The target was a Sel1 repeat family protein from Delftia.

Target sequence: MNRDKQKKAMRKRYLARINLEAACNAQDSGCLDHAIELYALAAKFGSVEAMVNLGNLYSDSRGKKRNLLAKKLYKDAYKKGCAYGATALGCQYRIEGDLNAARIWFKRALKYGDLWAGDYLVEISPPISSNSFK
Starting nanobody, numbered sequentially along the chain: QVQLVETGGGLVQPGGSLRLSCTASGFRFKFYAMTWYRQAPGKQRELVAVIGSSGSRTNYTDSVRGRFTISRDNTKNMVYLQMNSLKPEDTAVYYCNVHPPISWGQGTQVTVSS

Folding the sequences together gives this model.
């Protein structure tokens, strides 16, 4: 990687960090519309934490459009190596009743190092030796 | 939207007990594993306990296993942490959360003074 590409990458990481910090401050102040804008900007610059945080703001059992946006953001975080993106995506599929997809995403989260995704996986998997009553 | 409110902290002597409560709102509580974290001054926030969404599965960090008990009431959207045999090293602000963490409340201060 030449010096110009390295310099551009460092600036991108800096912009991701400052916009993430600003987004968190806006959210803590209750300025949710502003927080959404700043998280989106931080995510554009590659902030994986911003992808998850924005997904969490969009996550809602009442809104199909927001749920689709949240799932896309969680998947983008997973593609960048974030185990919590996979866990959150599994949780969303579980809420929607798609247990096959939920199990796949919890297994991916576990593989990426979220050991507590294993609890989710066990909860939605059949018991090995017990009958079907829960 | 998501709100997590911790209560029940206080000052206790070593060997004492406290019961922390967490009231949760703004999300589908019954579908989520719930956690307790703690943060002592100058230290990183650390996971203390986790409870599965139904309440049937629990786990603990080694330093509290056998002394602390996490529980939940899905009809009230509440999580609890029973803390027995408290030690000065348990002094911290305690936070509840969803797994993975979504939102941090103000926490509740636990102080165990020798």
């Amino acid at each position: 990687m030449n010096r110009d590409k390295q310099k551009k990458a460092m600036r991108k990481r800096y912009l991701a960090r400052i916009n993430l910090e600003a987004a968190c401050n806006a959210q803590d102040s209750g300025c949710l519309d502003h927080a959404i804008e700043l998280y989106a900007l931080a995510a554009k610059f590659g902030s994986v934490e911003a992808m998850v945080n924005l997904g969490n703001l969009y996550s809602d059992s009442r809104g199909k459009k927001r749920n689709l946006l949240a799932k896309k953001l969680y998947k983008d975080a997973y593609k960048k190596g974030c185990a919590y993106g996979a866990t959150a995506l599994g949780c969303q599929y579980r809420i929607e009743g798609d247990l096959n997809a939920a199990r796949i995403w919890f297994k991916r989260a576990l593989k990426y190092g979220d050991l507590w995704a294993g609890d989710y996986l066990v909860e939605i998997s059949p018991p090995i030796s017990s009958n079907s009553f829960k | 939207q998501v709100q997590l409110v911790e209560t029940g902290g206080g000052l206790v002597q070593p060997g004492g007990s406290l019961r922390l409560s967490c009231t949760a709102s703004g999300f589908r509580f019954k579908f989520y594993a719930m956690t307790w974290y703690r943060q002592a001054p100058g230290k990183q926030r650390e996971l203390v306990a986790v409870i599965g969404s139904s309440g049937s599965r629990t786990n603990y960090t080694d330093s509290v296993r056998g002394r602390f008990t996490i529980s939940r009431d899905n009809t009230k959207n509440m999580v609890y942490l029973q803390m027995n045999s408290l030690k000065p090293e348990d002094t911290a602000v305690y936070y509840c959360n969803v797994h993975p963490p979504i939102s941090w409340g103000q926490g509740t201060q636990v102080t165990v003074s020798s």

The complexes and binding effects described here were all computed from structure predictions; none was measured.

In the first round, the Ser53Tyr variant's affinity for the target was estimated to be lower than that of the reference, which was the starting nanobody. Ser53, in CDR2, had hydrogen-bonded to the target's Arg94 and Glu123, with a further bond from its backbone to Glu123. Tyr53 kept the backbone bond and lay against Arg94, Tyr120 and Glu123, but the side chain's hydrogen bonds were gone. Its bulk probably did not make up for that lost polar pairing.

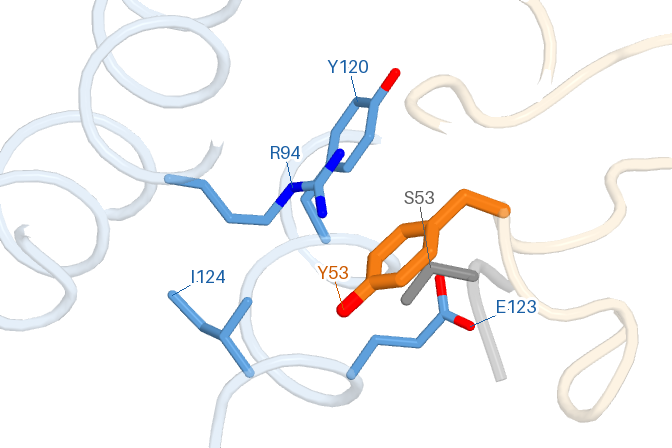
Close-up of Ser53Tyr beside target residues Arg94, Tyr120, Glu123 and Ile124, with the old side chain in gray, the new one in orange and the target in blue. Here and below, any dashes link polar atoms that lie close in one sampled model; the discussion ignores those that don't recur across predictions.

The second round tested Phe31Val in CDR1, against the same reference. For this variant, the predicted strength of binding shrank. Phe31 had rested on Arg94 and Ile95 of the target while its backbone hydrogen-bonded to Arg94. Val31 kept the backbone bond and the contact with Arg94 but no longer reached Ile95, plausibly because it is smaller.

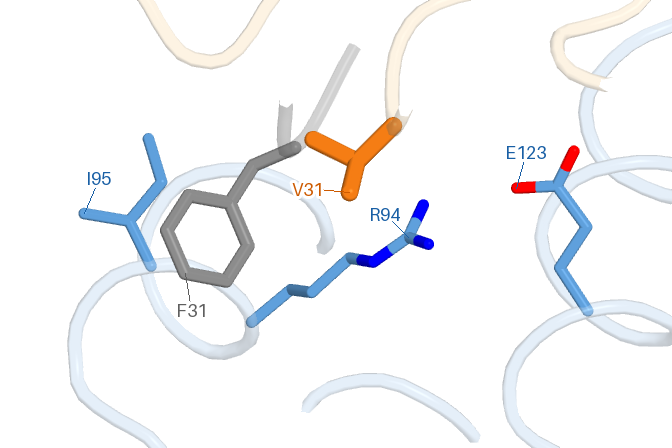
Close-up of Phe31Val with target residues Arg94, Ile95 and Glu123.

The next round paired Phe31Tyr with Gly52Ser, and the predicted affinity annotation was a large decline from the reference. Phe31 made the contacts just described, whereas Gly52, in CDR2, only grazed the target's Glu123. The model did not settle on a dependable arrangement for the double variant, so no new contacts could be read. The added hydroxyl of tyrosine may have suited the greasy Ile95 poorly, but the pair left the two effects unseparated.

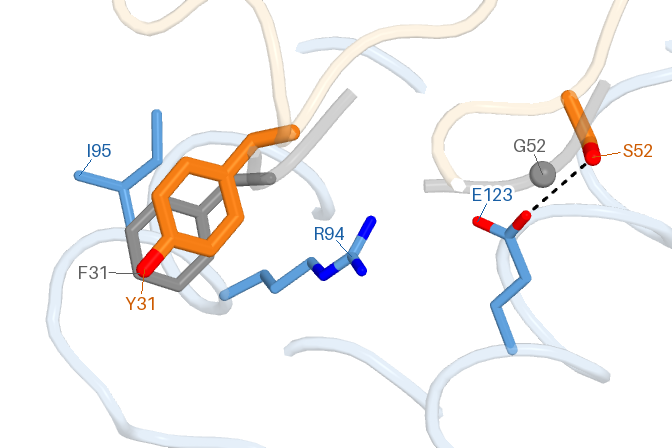
Close-up of Phe31Tyr and Gly52Ser near target residues Arg94, Ile95 and Glu123.

Val50Pro followed, in CDR2, and the predicted binding verdict was that it had worsened markedly. Val50 had sat against the target's Trp116, a hydrophobic side chain meeting a large aromatic one. With Pro50 the modelled complex lost its definition. Proline's rigid ring may have disturbed the local backbone, although the contacts themselves could not show this.

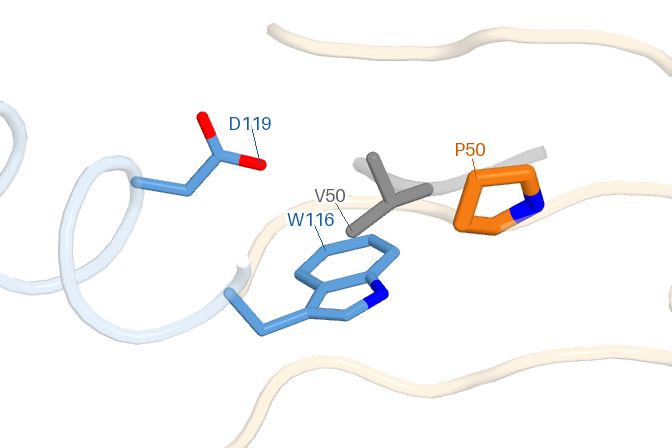
Close-up of Val50Pro with target residues Trp116 and Asp119.

In the fifth round, predicted affinity for the Tyr32Lys and Ser53Met double variant went down steeply. Tyr32, in CDR1, had covered Cys91 and Ile95 of the target, and Ser53 had supplied the hydrogen bonds to Arg94 and Glu123. No reliable placement emerged for either replacement. The likely cost was a charge put where an aromatic ring had met hydrophobic side chains, together with a hydrophobic chain put where a polar one had bonded; the shares of the two mutations remained unknown.

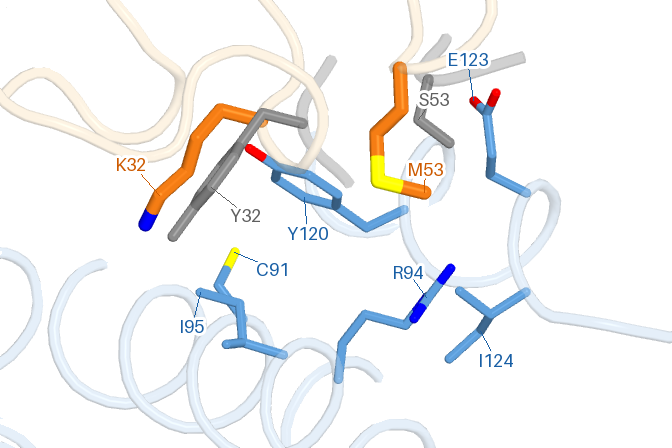
Close-up of Tyr32Lys and Ser53Met with target residues Cys91, Arg94, Ile95, Tyr120, Glu123 and Ile124.

The predicted affinity for the target after Ser54Lys was essentially unchanged, and the reference was retained. Ser54, in CDR2, had made only slight contact with Glu123. Lys54 lay against that residue, and its side chain hydrogen-bonded to the glutamate's backbone. Opposite charges should have been compatible here, yet the additional contact brought no clear predicted gain.

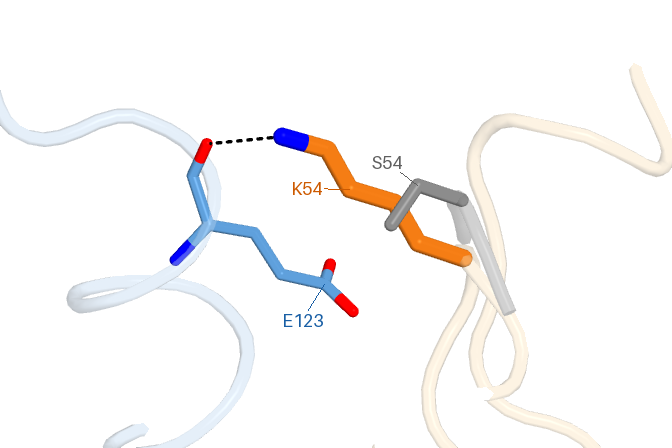
Close-up of Ser54Lys with target residue Glu123.

The variant carrying Val50Trp and Ser54Arg came next, and its affinity for the target was estimated to be lower than that of the reference. Trp50 touched Asp119 and Tyr120 as well as Trp116. Arg54 hydrogen-bonded to Glu123 through its backbone and to that residue's backbone through its side chain, but it also stood near the target's Arg94, which has the same charge. Elsewhere, Pro100 gained contact with Ala88 and Arg28 lost Ile95. Repulsion between the two arginines may have contributed, though the pair did not isolate it.

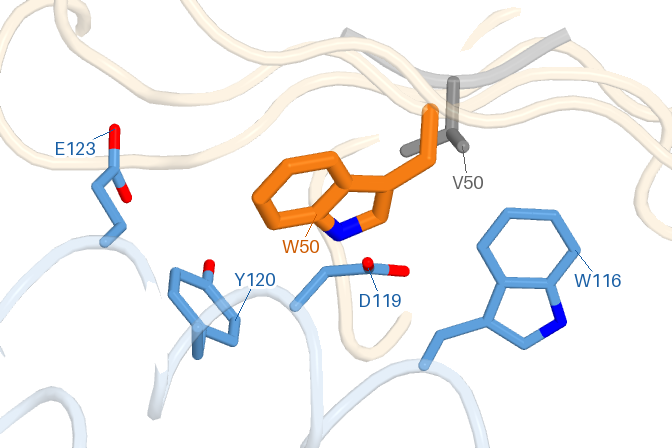
Close-up of Val50Trp with target residues Trp116, Asp119, Tyr120 and Glu123.

For the variant combining Tyr32Arg with Ile102Thr, in CDR1 and CDR3, the predicted strength of binding shrank sharply. Tyr32 had covered Cys91 and Ile95, and Ile102 had rested on the target's Asn56. Arg32 made only faint contact with Asn56, Cys91 and Tyr120, and Thr102 was similarly weak against Asn53 and Asn56. The binder's Arg28 now lay against the target's Arg62, like charge facing like. Loss of hydrophobic cover was the probable common thread.

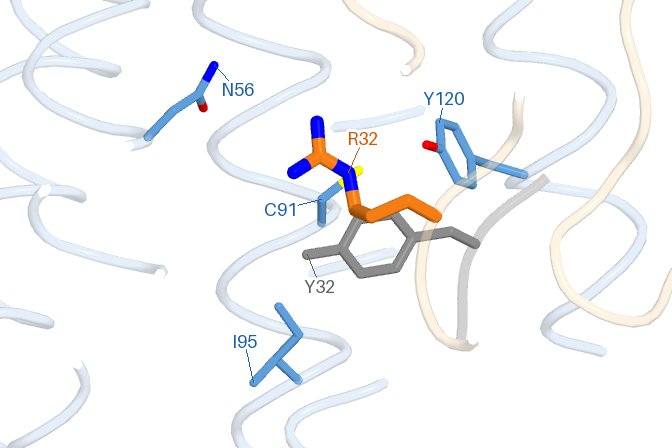
Close-up of Tyr32Arg with target residues Asn56, Cys91, Ile95 and Tyr120.

The round with Phe31Met and Pro100Ser was annotated, again by prediction, as a large decline in affinity from the reference. Phe31 had held Arg94 and Ile95, while Pro100, in CDR3, had sat on Tyr84 and Thr87 of the target. The double variant gave no trustworthy pose. Exchanging proline for small, polar serine probably reduced hydrophobic contact, but the loss could not be divided between the two positions.

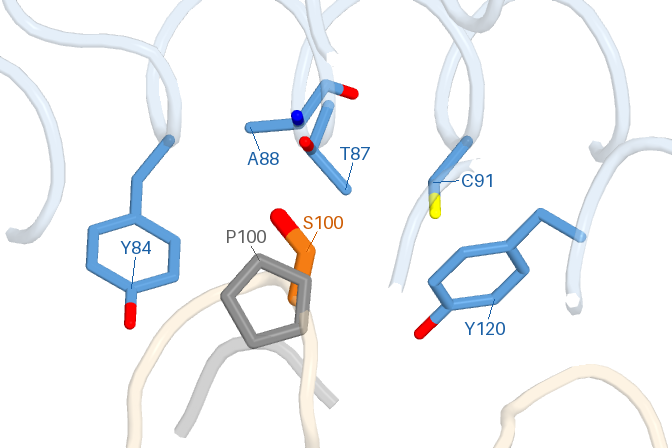
Close-up of Pro100Ser with target residues Tyr84, Thr87, Ala88, Cys91 and Tyr120.

Phe31Tyr returned, this time with Val50Asn, and the predicted binding verdict was again much worse. Here the contacts were legible: Tyr31 kept its backbone hydrogen bond to Arg94 but no longer lay against Arg94 or Ile95. Asn50 still touched Trp116, and Arg28 came away from Ile95. Both mutations added polarity at hydrophobic contacts, which may explain the fall without showing which mattered more.

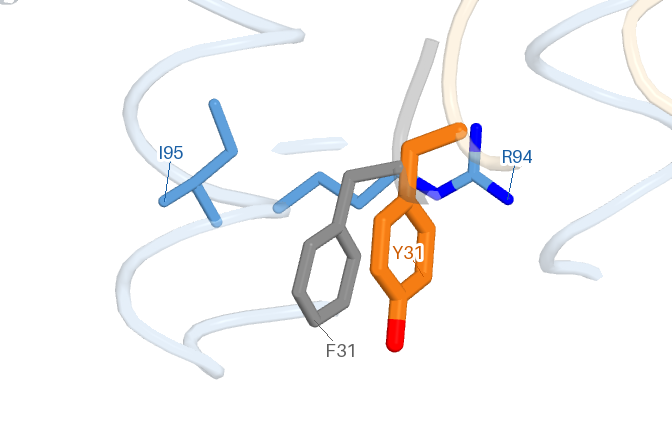
Close-up of Phe31Tyr with target residues Arg94 and Ile95.

Gly52Tyr and Ser53Tyr were then introduced side by side in CDR2, and predicted affinity went down by a large margin. Gly52 had barely met Glu123, whereas Ser53 had bonded to both Arg94 and Glu123. The modelled interface became too uncertain to interpret. Two bulky neighbors were probably hard to fit; Ser53Tyr alone had produced a smaller predicted loss.

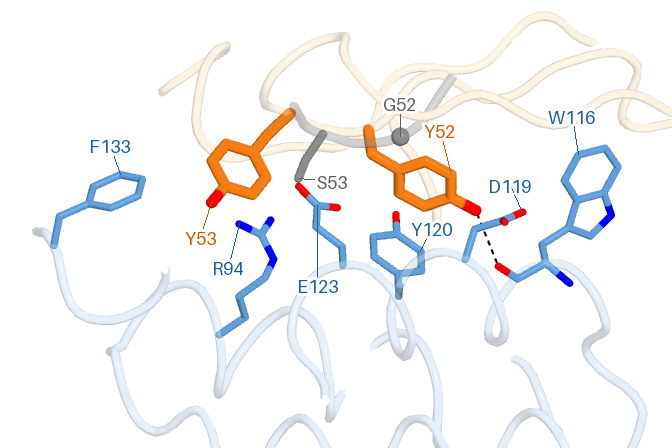
Close-up of Gly52Tyr and Ser53Tyr with target residues Arg94, Trp116, Asp119, Tyr120, Glu123 and Phe133.

Predicted affinity for the target after Phe31Ile and Pro101Asn was greatly reduced. Phe31 had contacted Arg94 and Ile95, and Pro101, in CDR3, had rested on Tyr84. Neither new side chain could be placed with confidence. Isoleucine is hydrophobic but lacks the aromatic ring, which may have been part of the problem; the role of Asn101 stayed unresolved.

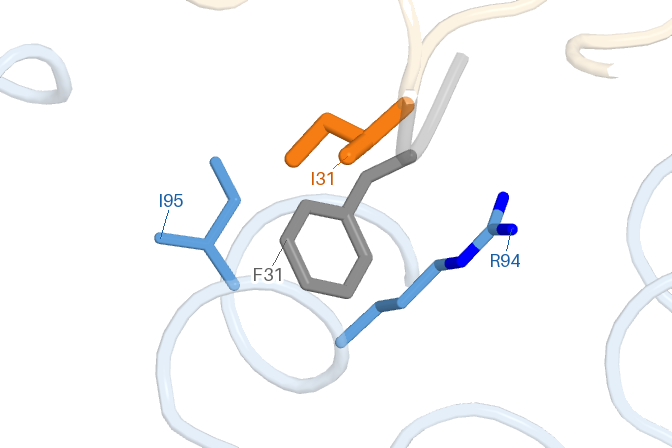
Close-up of Phe31Ile with target residues Arg94 and Ile95.

The next variant joined Arg28Ala in CDR1 to Ile102Phe in CDR3, and its affinity for the target was estimated to be higher than that of the reference. It became the new reference. Ala28 still touched Ile95, and Phe102 still rested on Asn56, so the listed contacts did not explain the gain. Phenylalanine's larger hydrophobic surface may have helped, but the two contributions were not separated.

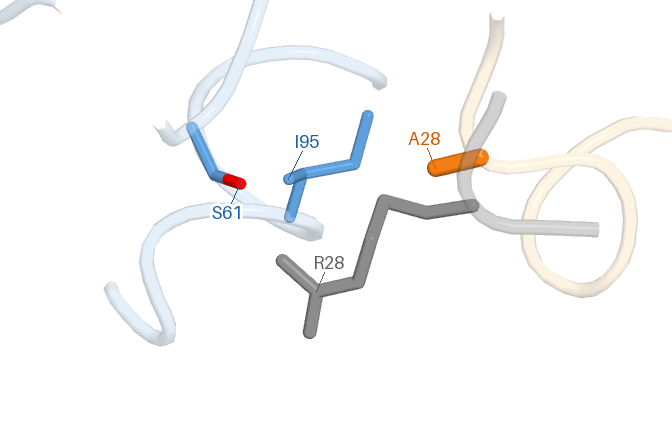
Close-up of Arg28Ala with target residues Ser61 and Ile95.

On that background, Ala33Ile was tested in CDR1. For this variant, the predicted strength of binding grew, and the mutation was carried forward. Ala33 had lain against Tyr120 and hydrogen-bonded to it through its backbone; Ile33 did both as well. The binder's Thr35 also gained contact with Trp116. The bigger hydrophobic side chain probably filled this aromatic region of the target better.

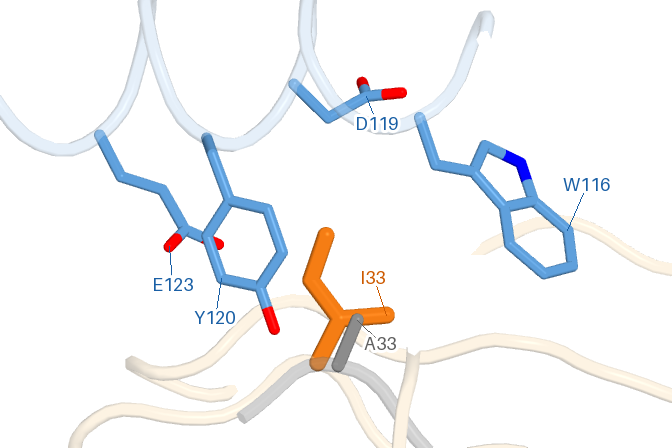
Close-up of Ala33Ile with target residues Trp116, Asp119, Tyr120 and Glu123.

Gly52Ser was next combined with Pro101Arg, and the predicted affinity annotation was an improvement over the reference, which this variant replaced. Ser52 hydrogen-bonded to Glu123, as Ser54 and Ser56 now did, although Ser53 lost its backbone bond there. Arg101 gave up Tyr84 but touched Asn56 and formed a salt bridge with Asp60. Ile33 gained Trp116, while Phe102 left Asn56 and Ser103 lost a hydrogen bond to Gln27. Pairing positive Arg101 with negative Asp60 was a plausible source of the gain, but Gly52Ser may have shared in it.

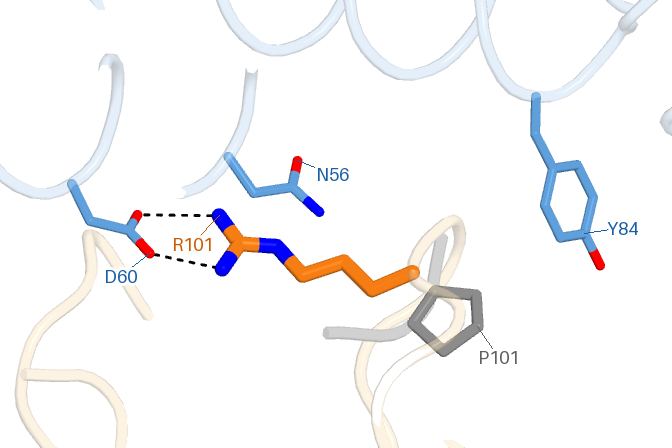
Close-up of Pro101Arg with target residues Asn56, Asp60 and Tyr84.

Ile33Leu and Arg101Leu were then made together, and the predicted binding verdict was that it had worsened. Leu33 kept every listed contact of Ile33 with Trp116 and Tyr120. Leu101 still touched Asn56 but could not form the salt bridge with Asp60, and the framework residue Val2 also lost Asp60. The missing charge pair was the likelier cause, though the double change did not prove it.

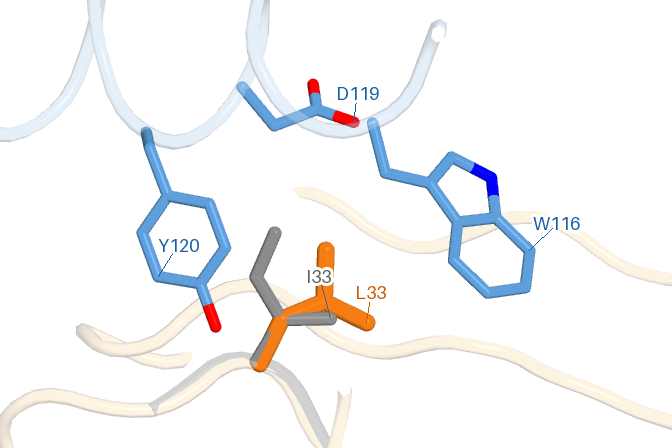
Close-up of Ile33Leu with target residues Trp116, Asp119 and Tyr120.

With Arg101Tyr as the only mutation, predicted affinity went down relative to the same reference. Tyr101 reached Val52, Asn56, Tyr74 and Ala88 and hydrogen-bonded to Tyr74, while Phe102 gained a backbone bond to Asn53. Even so, the salt bridge with Asp60 was gone, as was Val2's contact there. This suggested that charge pairing counted for more than the broader contact.

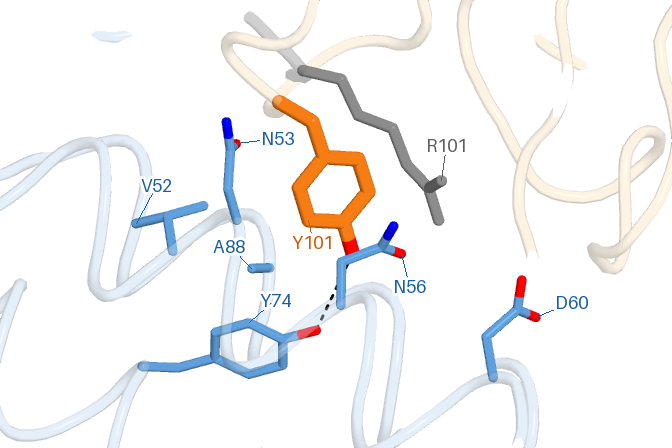
Close-up of Arg101Tyr with target residues Val52, Asn53, Asn56, Asp60, Tyr74 and Ala88.

Predicted affinity for the target after Phe27Asn, in CDR1, was reduced. Phe27 had only brushed Asp60, and Asn27 made no lasting contact at all. Elsewhere, Arg57 lost Val122 and His99 lost its packing against Asp114. So little direct contact could hardly explain the decline; a hydrophobic residue may have helped to support the loop from within the nanobody.

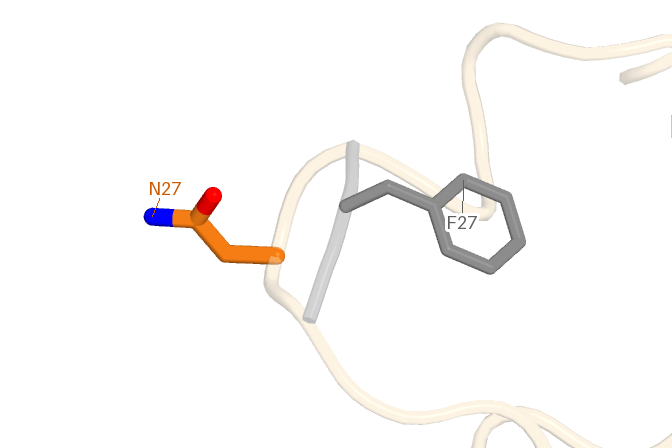
Close-up of Phe27Asn, with the old binder laid onto the new pose and no target residue close enough to be drawn.

The best design was therefore the reference set by Gly52Ser and Pro101Arg, which also carried Arg28Ala, Ala33Ile and Ile102Phe. Its predicted affinity was far higher than that of the starting nanobody, and its modelled interface was well defined.

Best design: QVQLVETGGGLVQPGGSLRLSCTASGFAFKFYIMTWYRQAPGKQRELVAVISSSGSRTNYTDSVRGRFTISRDNTKNMVYLQMNSLKPEDTAVYYCNVHPRFSWGQGTQVTVSS

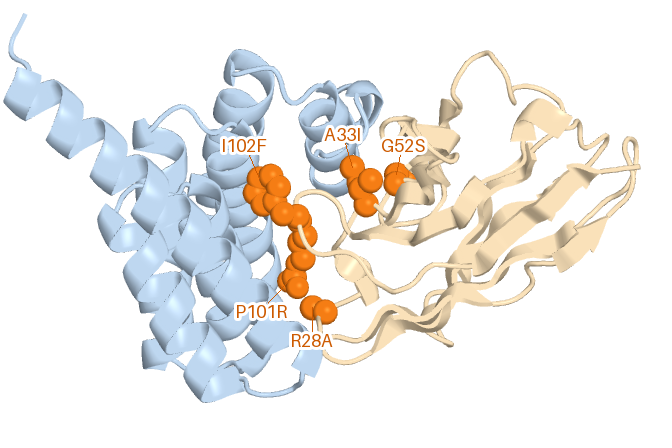
The whole final complex, with the target in pale blue, the binder in pale orange and the side chains that differ from the start as orange spheres.

Taken together, the predictions favored a binder that set hydrophobic CDR1 side chains against the target's Ile95, Trp116 and Tyr120. Position 31 favored phenylalanine: valine alone was worse, and tyrosine, methionine and isoleucine fared badly in pairs. Tyrosine suited position 32, where lysine and arginine both appeared in much weaker pairs. Isoleucine was preferred to alanine at position 33; leucine was not tested alone.

In CDR2, valine suited position 50 beside Trp116, and proline there was especially unfavorable. Serine at position 53 served Arg94 and Glu123 better than tyrosine did. Serine at position 52 may help by bonding to Glu123, but it appeared in both a stronger and a much weaker pair. Lysine at position 54 added contact without a clear benefit, and arginine there risked crowding Arg94.

In CDR3, arginine at position 101 was favored opposite Asp60, and tyrosine was a poorer substitute despite its wider contacts. Phenylalanine at position 102 and proline at position 100 were consistent with a preference for hydrophobic side chains, though both were tested only in pairs. The predictions thus advised against placing positive charge near Arg94 or Arg62, polar groups against Ile95, or bulk where small serines bond to Glu123.